A histidine sits on a loop between helices in our target, a MarR family winged helix-turn-helix transcriptional regulator from Actinomadura. The site around it offers a binder varied chemistry: acidic side chains, a pair of arginines and some small hydrophobic patches.

The target sequence: MPSRTTREPIEFPKPERPAERTEEQELAEVGRAFVAIWCQAQEHVAGHLPPSQLRALQVVADKPGISVRELARELDAMPSSVSRLCERLVVASLLERAPADIDRRQVTLRPTAEGTQVLNDITLQRRADLKTILARMSAEQRSQLLQGLAAFAAHTGTR

The starting design, an 84-residue minibinder: PEELIREIEAIARELEKLKNEIISLQKQLDAVTDSEDPDSPENVKLKERLKAQISKKTKQFRKLFRYMKKLEKQLEEEIAKANN

Computed backbone of the complex, before any changes:
Amino acid sequence: MPSRTTREPIEFPKPERPAERTEEQELAEVGRAFVAIWCQAQEHVAGHLPPSQLRALQVVADKPGISVRELARELDAMPSSVSRLCERLVVASLLERAPADIDRRQVTLRPTAEGTQVLNDITLQRRADLKTILARMSAEQRSQLLQGLAAFAAHTGTR
Amino acid sequence: PEELIREIEAIARELEKLKNEIISLQKQLDAVTDSEDPDSPENVKLKERLKAQISKKTKQFRKLFRYMKKLEKQLEEEIAKANN
């Protein structure tokens, strides 16, 4: 901004308006850049998969052997909706169904090799995209960013 | 290097077409699944055709994507050799 320290005229008070943004408003706005990079990699690798299907695939990969009912709880979604998501992923050859080890009447879910590869490709693309951004930053800027994100992540616990 | 770049770009356009086709087929499958009588004989047949098309095009997408990544790696190697 140009300097207003030129000591020129005394200004009358302006009408009060919410000129300042709260920290959470500012974080939400600047965070869009990070989210955009994060989502762009996902779109590049797996844009043919709806976000809900990709979320389901990731949860199953994190918890192999999860049932449809357990997956529905993880996704906070109706079991019928989750059953449909799983059917779509099986059609796409990204998930497979198997009997439970203990009770063969209960169907469990696991990623296929192709499903695992899709998730790995997204991770690799995200790392590549982030590497490009970090290369444009100074060492001090990178250190500040990593410290801030680490602090943020430390406070996003389950409760 | 210039020819390899053109090939990669052409593949990227084909991947975009495949993506849009898969999304369209998934929307059609959703519409049948949410219809008044999704388990009628006609709708069961339609759902099976849509599932088969989605499976086929998804395999094509993944195969073409892997091929594009191979070419990108080849391009990187050629650029690295040119710098030495």
């Amino acid at each position: 901004m140009p300097s207003r320290t030129t000591r020129e005229p005394i200004e009358f008070p302006k009408p009060e308006r919410p000129a300042e943004r709260t920290e959470e408003q500012e974080l939400a706005e600047v965070g869009r850049a990070f989210v955009a990079i994060w989502c762009q990699a996902q779109e590049h690798v797996a844009g043919h998969l709806p976000p809900s299907q990709l979320r389901a695939l990731q949860v199953v990969a994190d918890k192999p052997g999860i049932s449809v009912r357990e997956l529905a709880r993880e996704l906070d979604a109706m079991p019928s909706s989750v059953s449909r998501l799983c059917e779509r992923l099986v059609v796409a050859s990204l998930l497979e169904r198997a009997p439970a080890d203990i009770d063969r009447r209960q169907v469990t879910l696991r990623p296929t090799a192709e499903g695992t590869q899709v998730l790995n490709d997204i991770t690799l693309q995200r790392r590549a995209d982030l590497k490009t951004i970090l290369a444009r930053m100074s060492a001090e800027q990178r250190s500040q960013l990593l410290q801030g994100l680490a602090a943020f992540a430390a406070h996003t616990g389950t409760r | 290097p210039e020819e390899l770049i053109r090939e990669i770009e052409a593949i990227a356009r084909e991947l975009e077409k495949l993506k849009n086709e898969i999304i369209s087929l998934q929307k059609q499958l959703d519409a049948v699944t949410d219809s008044e009588d999704p388990d009628s004989p006609e709708n069961v047949k339609l759902k099976e055709r849509l599932k088969a098309q989605i499976s086929k095009k998804t395999k094509q997408f993944r195969k073409l994507f892997r091929y594009m990544k191979k070419l990108e790696k080849q391009l990187e190697e050629e650029i690295a050799k040119a710098n030495n």

Every structure and outcome here is a computed prediction, and none comes from a binding experiment.

The binder meets the target with two helices, both of which touch that histidine, His48. Helix 1 also reaches the target's Glu43, Arg84 and Arg88, while helix 2 runs past its Val91 and Ala92 to Glu114, Val118 and Asp121. Each round mutates the current lead, the best design so far, beginning with the starting design.

What happens when Ile23→Lys, Phe61→Ile and Arg62→Leu are made together? The binder's Ile23, on helix 1, and Phe61, on helix 2, both rest against the target's His48. Arg62, also on helix 2, lies against the target's Val118 and forms salt bridges with Glu114 and Asp121.

Predicted binding is reduced. Ile61 still touches the histidine, but Lys23 only grazes the target's Gly47, and Leu62 meets Glu114, Gln117 and Val118 without any charge pairing. The binder's Lys19 also loses its salt bridge to the target's Glu43. The lost charge pairs may outweigh small gains elsewhere, though no single mutation can be blamed.

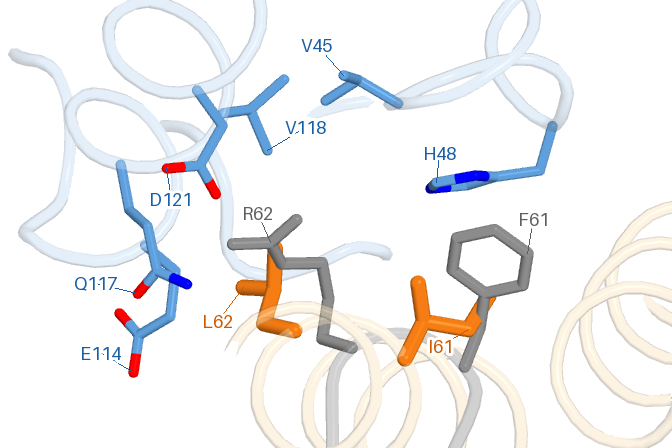
Arg62→Leu and Phe61→Ile near the target's His48, Glu114, Val118 and Asp121, with old side chains in gray, new ones in orange and target residues in blue. In every panel, a dashed line is a polar contact in that particular model; some don't hold up in repeat predictions, and the text doesn't count them.

What does Lys19→Leu do? On helix 1 of the binder, Lys19 pairs with the target's Glu43 and lies along the loop residues Gly47 and His48.

The mutation is predicted to impair binding severely. The binder can no longer be placed on the target with confidence, so there are no new contacts to read. Leucine offers hydrocarbon but no positive charge, which suggests that the salt bridge helps hold this helix in position.

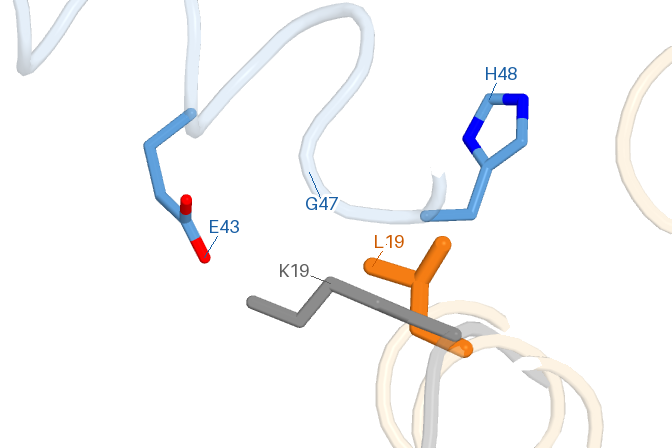
Lys19→Leu, overlaid on the current lead's pose, with the target's Glu43, Gly47 and His48.

How does Arg62→Gln fare? This round puts a shorter, neutral side chain in place of the helix 2 arginine that touches the target's Val118 and pairs with Glu114 and Asp121.

The modelled interaction gets weaker. Gln62 only brushes the target's Ala92, Leu94, Glu114 and Val118, and the binder's Arg66 loses its own salt bridge to Glu114. Glutamine seems to give up arginine's charge pairing without supplying close packing in return.

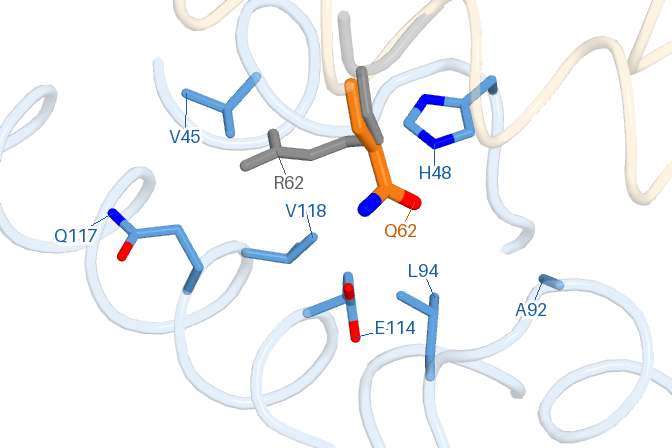
Arg62→Gln among the target's Ala92, Leu94, Glu114 and Val118.

What comes of combining Lys19→Gln, Leu29→Asp and Asp30→Tyr on helix 1? In the current lead, Lys19 pairs with the target's Glu43, while Leu29 leans on the target's Arg88 and Asp30 forms a salt bridge with it.

This variant is expected to be a much weaker binder, and it has no reliable modelled position. Removing charge pairs at two separate places along the helix is a plausible cause, but the round cannot separate the three mutations.

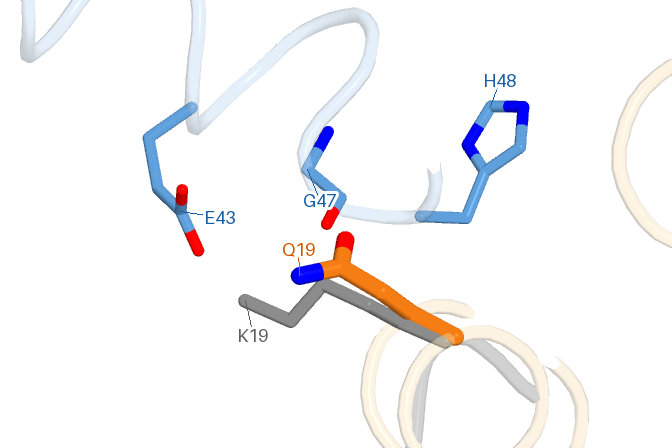
Lys19→Gln, superimposed on the current lead's pose, beside the target's Glu43, Gly47 and His48.

Does Thr58→Ser make a difference? The binder's Thr58, on helix 2, sits against the target's Ala92. Serine keeps its hydroxyl and drops its methyl group.

Predicted binding is essentially unchanged, and the current lead keeps threonine. Ser58 makes only glancing contact with the target's His48 and Ala92. Nearby, the binder's Arg62 gives up its salt bridge to Asp121 but gains contact with Leu94 and a hydrogen bond to the Ala92 backbone. The gains and losses may simply cancel.

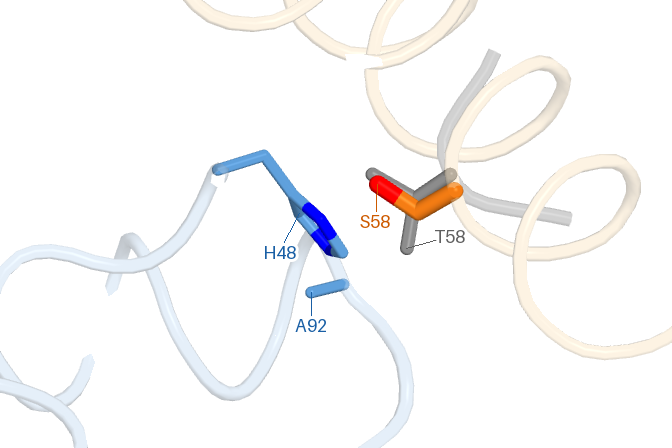
Thr58→Ser next to the target's His48 and Ala92.

What about Lys19→Ala? This trims to a methyl group the binder side chain that reaches the target's Glu43, Gly47 and His48.

Predicted binding is sharply reduced, and no trustworthy complex emerges. Since small alanine and bulky leucine fare alike, the likely problem is what both lack: a long reach ending in a positive charge.

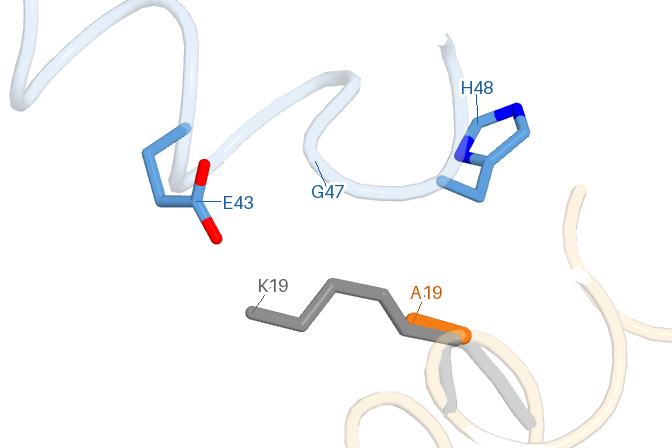
Lys19→Ala, laid onto the current lead's pose, with the target's Glu43, Gly47 and His48.

How does the design respond to Asp30→Pro? The binder's Asp30 lies in helix 1 and pairs with the target's Arg88.

The change is expected to hurt a great deal, and it leaves the binder's placement uncertain. Proline removes the negative charge, and it also lacks the backbone amide hydrogen that a helix uses for hydrogen bonding. Either effect could be responsible.

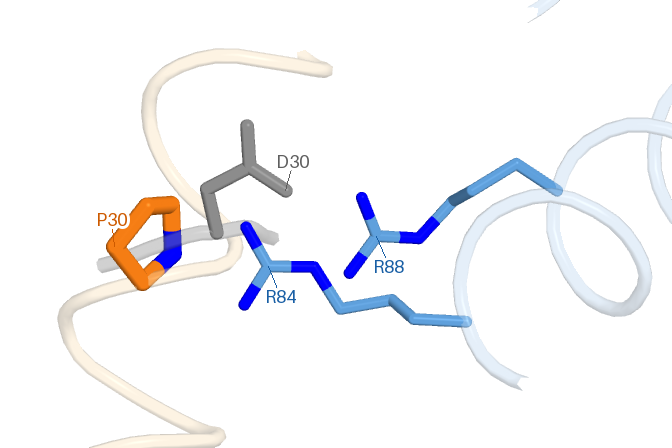
Asp30→Pro, overlaid on the current lead's pose, near the target's Arg84 and Arg88.

What is the joint effect of Lys19→Ile, Leu29→Phe and Arg62→Gln? These binder positions span the interface, with Lys19 at the target's Glu43, Leu29 at Arg88, and Arg62 at Glu114, Val118 and Asp121.

The modelled interaction gets far weaker, with no dependable arrangement of the two chains. Replacing Lys19 and introducing Gln62 are each unfavorable on their own, so the result says little about phenylalanine at position 29. The starting design remains the current lead.

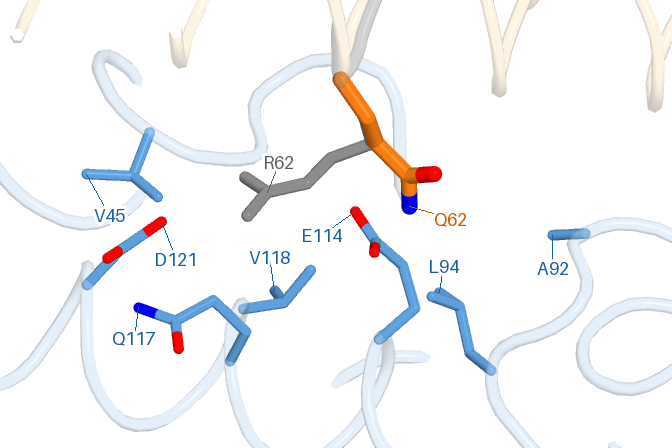
Arg62→Gln, superimposed on the current lead's pose, with the target's Leu94, Glu114, Val118 and Asp121.

What does Thr33→Glu change? On helix 1, the binder's Thr33 makes a hydrogen bond to the target's Arg88.

The mutation is predicted to improve binding, and it joins the current lead. Glu33 lies against the target's Arg84 and forms salt bridges with both Arg84 and Arg88. Elsewhere, the binder's Gln26 gains a hydrogen bond to the target's Gln53, and Arg62 trades Val118 and Asp121 for Leu94 and the Ala92 backbone. A longer, negatively charged side chain probably suits this spot because it can engage both arginines at once.

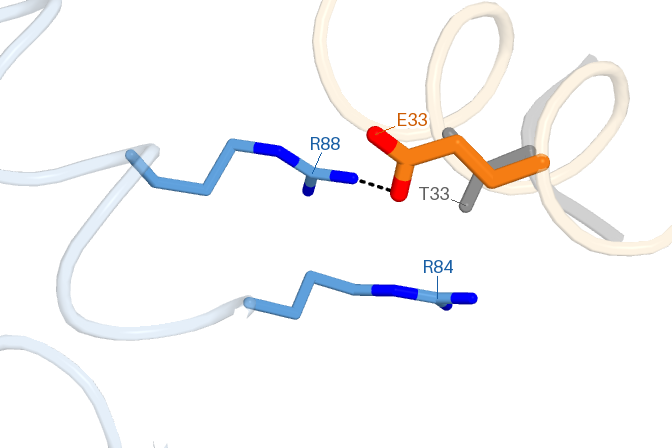
Thr33→Glu with the target's Arg84 and Arg88.

With Glu33 in place, how does Phe61→His compare? The binder's Phe61 rests on the target's His48, and histidine offers a smaller, more polar ring.

Predicted binding stays about the same, so the mutation is not kept. His61 holds the contact with His48, which the binder's Ile23 now touches too. However, the binder's Gln26 loses the target's Pro50 and Gln53, and Arg66 loses its salt bridge to Glu114. Either ring appears adequate here.

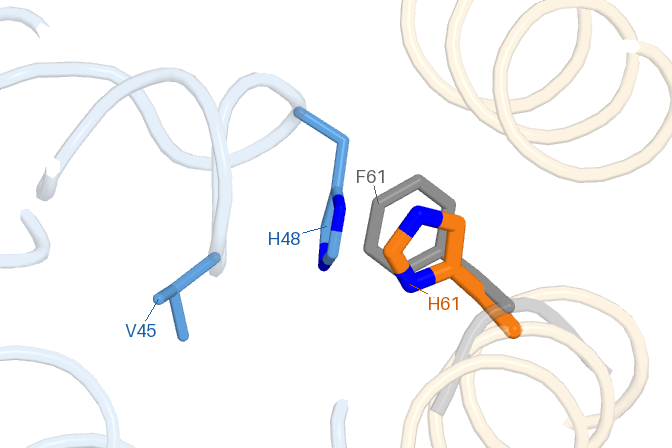
Phe61→His beside the target's Val45 and His48.

And what of Phe61→Trp? The same helix 2 position, facing the target's His48, now receives the largest aromatic side chain.

This one is expected to be a weaker binder. Trp61 touches the target's Val45 as well as His48, while the binder's Gln26 again loses Pro50 and Gln53. Histidine brings that same loss at no net cost, so the contacts do not explain the result. The double ring may be too bulky to sit comfortably by the loop.

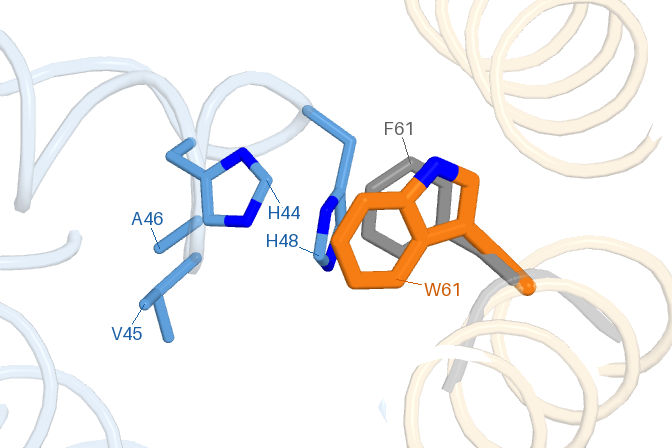
Phe61→Trp with the target's His44, Val45, Ala46 and His48.

What follows from Leu29→Gly? The binder's Leu29 lies against the target's Arg88, and glycine has no side chain.

The mutation is predicted to impair binding greatly, and the docked position becomes unreliable. The leucine may support Arg88 where the binder's acidic residues can reach it. Glycine's flexibility could also loosen helix 1.

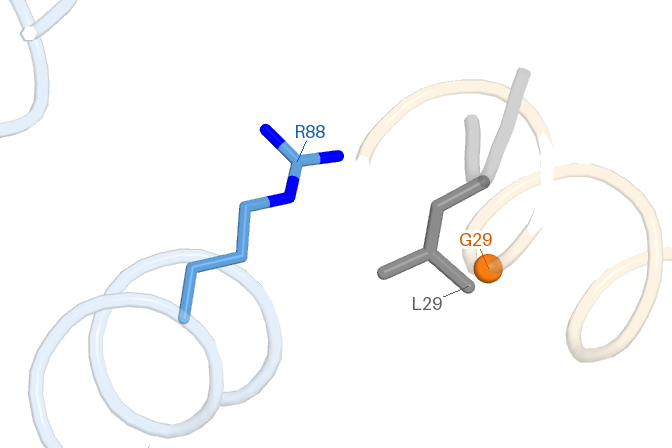
Leu29→Gly, laid onto the current lead's pose, next to the target's Arg88.

How do Phe61→His, Arg62→Phe and Phe65→Tyr behave as a set on helix 2? In the current lead, Phe61 touches the target's His48. Arg62 pairs with the target's Glu114, contacts Leu94 and hydrogen-bonds to the Ala92 backbone, while Phe65 rests on the target's His44, Val45 and Asp121.

The modelled interaction gets stronger, and all three mutations are carried forward. His61 stays on His48, and Phe62 spreads across the target's Ala46, His48, Leu94, Glu114 and Val118. Tyr65 keeps the old ring's contacts and adds a hydrogen bond to the target's Gln125. Broad aromatic packing at position 62 may repay the lost charge in a way that glutamine, and perhaps leucine, cannot. His61 alone is neutral, which points toward the other two or the combination, but neither is tested separately.

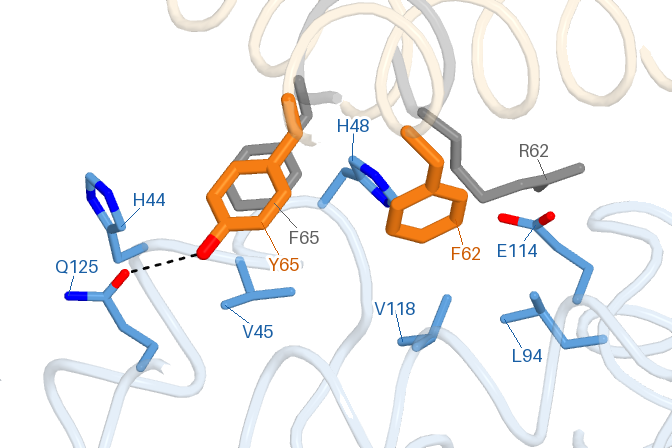
Arg62→Phe and Phe65→Tyr among the target's Val45, His48, Leu94, Glu114, Val118 and Gln125.

Where does Ile54→Phe take the design? The binder's Ile54, on helix 2, touches the target's Val91.

Predicted binding is improved, and this variant becomes the current lead. Phe54 keeps Val91 and extends to the target's Arg88 and Ala92. The binder's Gln26 exchanges a hydrogen bond to the His48 backbone for bonds to Gln53 and Arg88, while Phe62 lets go of Ala46 and His48. The larger, flat side chain probably covers this hydrophobic patch more fully than isoleucine does.

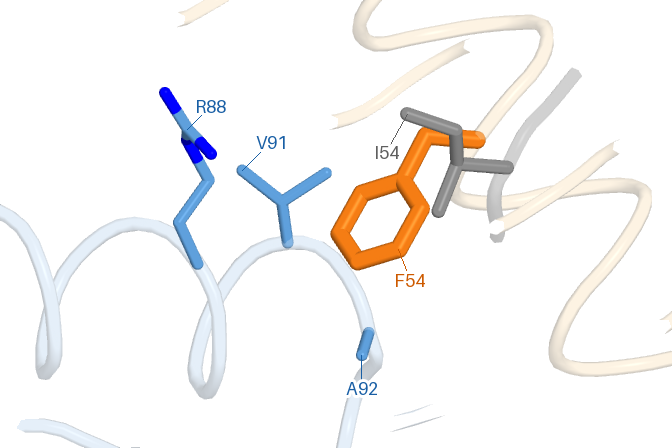
Ile54→Phe with the target's Arg88, Val91 and Ala92.

What does Leu29→Asp do by itself? It places a negative charge where the binder's leucine rests against the target's positively charged Arg88.

The mutation is expected to hurt badly, so leucine stays. Asp29 does form a salt bridge with Arg88, but the binder's Glu33 loses its bridges to Arg84 and Arg88, and Gln26 loses its hydrogen bond to Arg88. Another acid in this already acidic stretch may repel its neighbors and compete for their partner. Together with the glycine result, this suggests that position 29 is needed for nonpolar packing.

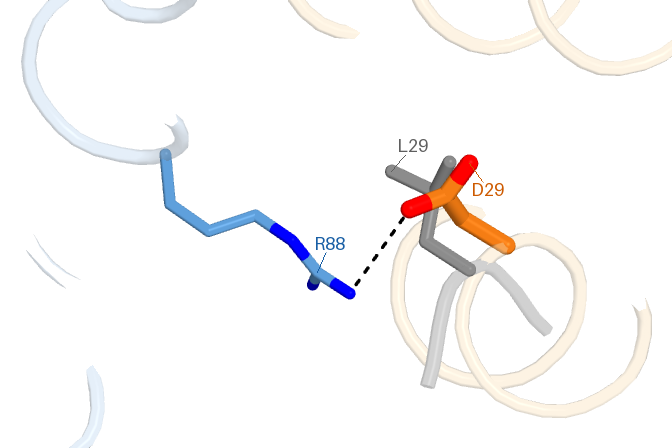
Leu29→Asp beside the target's Arg88.

The best design overall carries Thr33→Glu, Ile54→Phe, Phe61→His, Arg62→Phe and Phe65→Tyr. It is expected to be a much stronger binder than the starting design, and its interface is modelled with confidence.

Its sequence: PEELIREIEAIARELEKLKNEIISLQKQLDAVEDSEDPDSPENVKLKERLKAQFSKKTKQHFKLYRYMKKLEKQLEEEIAKANN

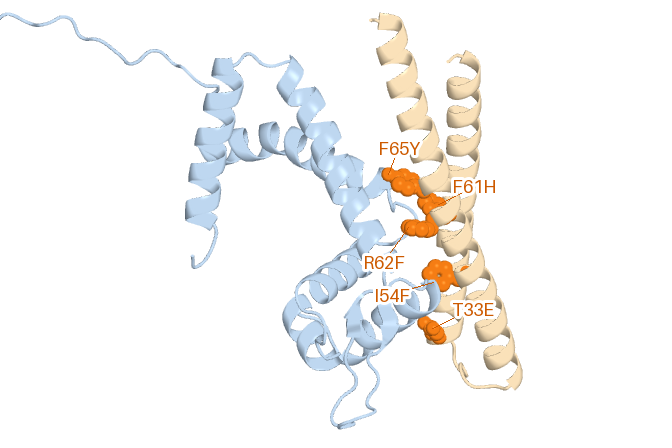
The whole final complex, with the target in pale blue, the binder in pale orange and the side chains that differ from the start as orange spheres.

So what does this target want from a binder? Along helix 1, the predictions favor well-placed charges: a lysine at position 19 for the target's Glu43, and a glutamate at 33, alongside the aspartates at 30 and 34, for the target's Arg84 and Arg88. They also favor nonpolar support around Arg88, from a leucine at binder position 29 and a phenylalanine at 54 that covers the target's Val91 and Ala92 as well.

Further along helix 2, they favor a single ring at position 61, either histidine or phenylalanine, against the target's His48. Phenylalanine at 62, by the target's Glu114 and Val118, and tyrosine at 65, by Val45 and Asp121, are supported as a set with His61. The predictions argue against an uncharged residue at binder position 19, glycine or aspartate at 29, proline at 30, tryptophan at 61 and glutamine at 62.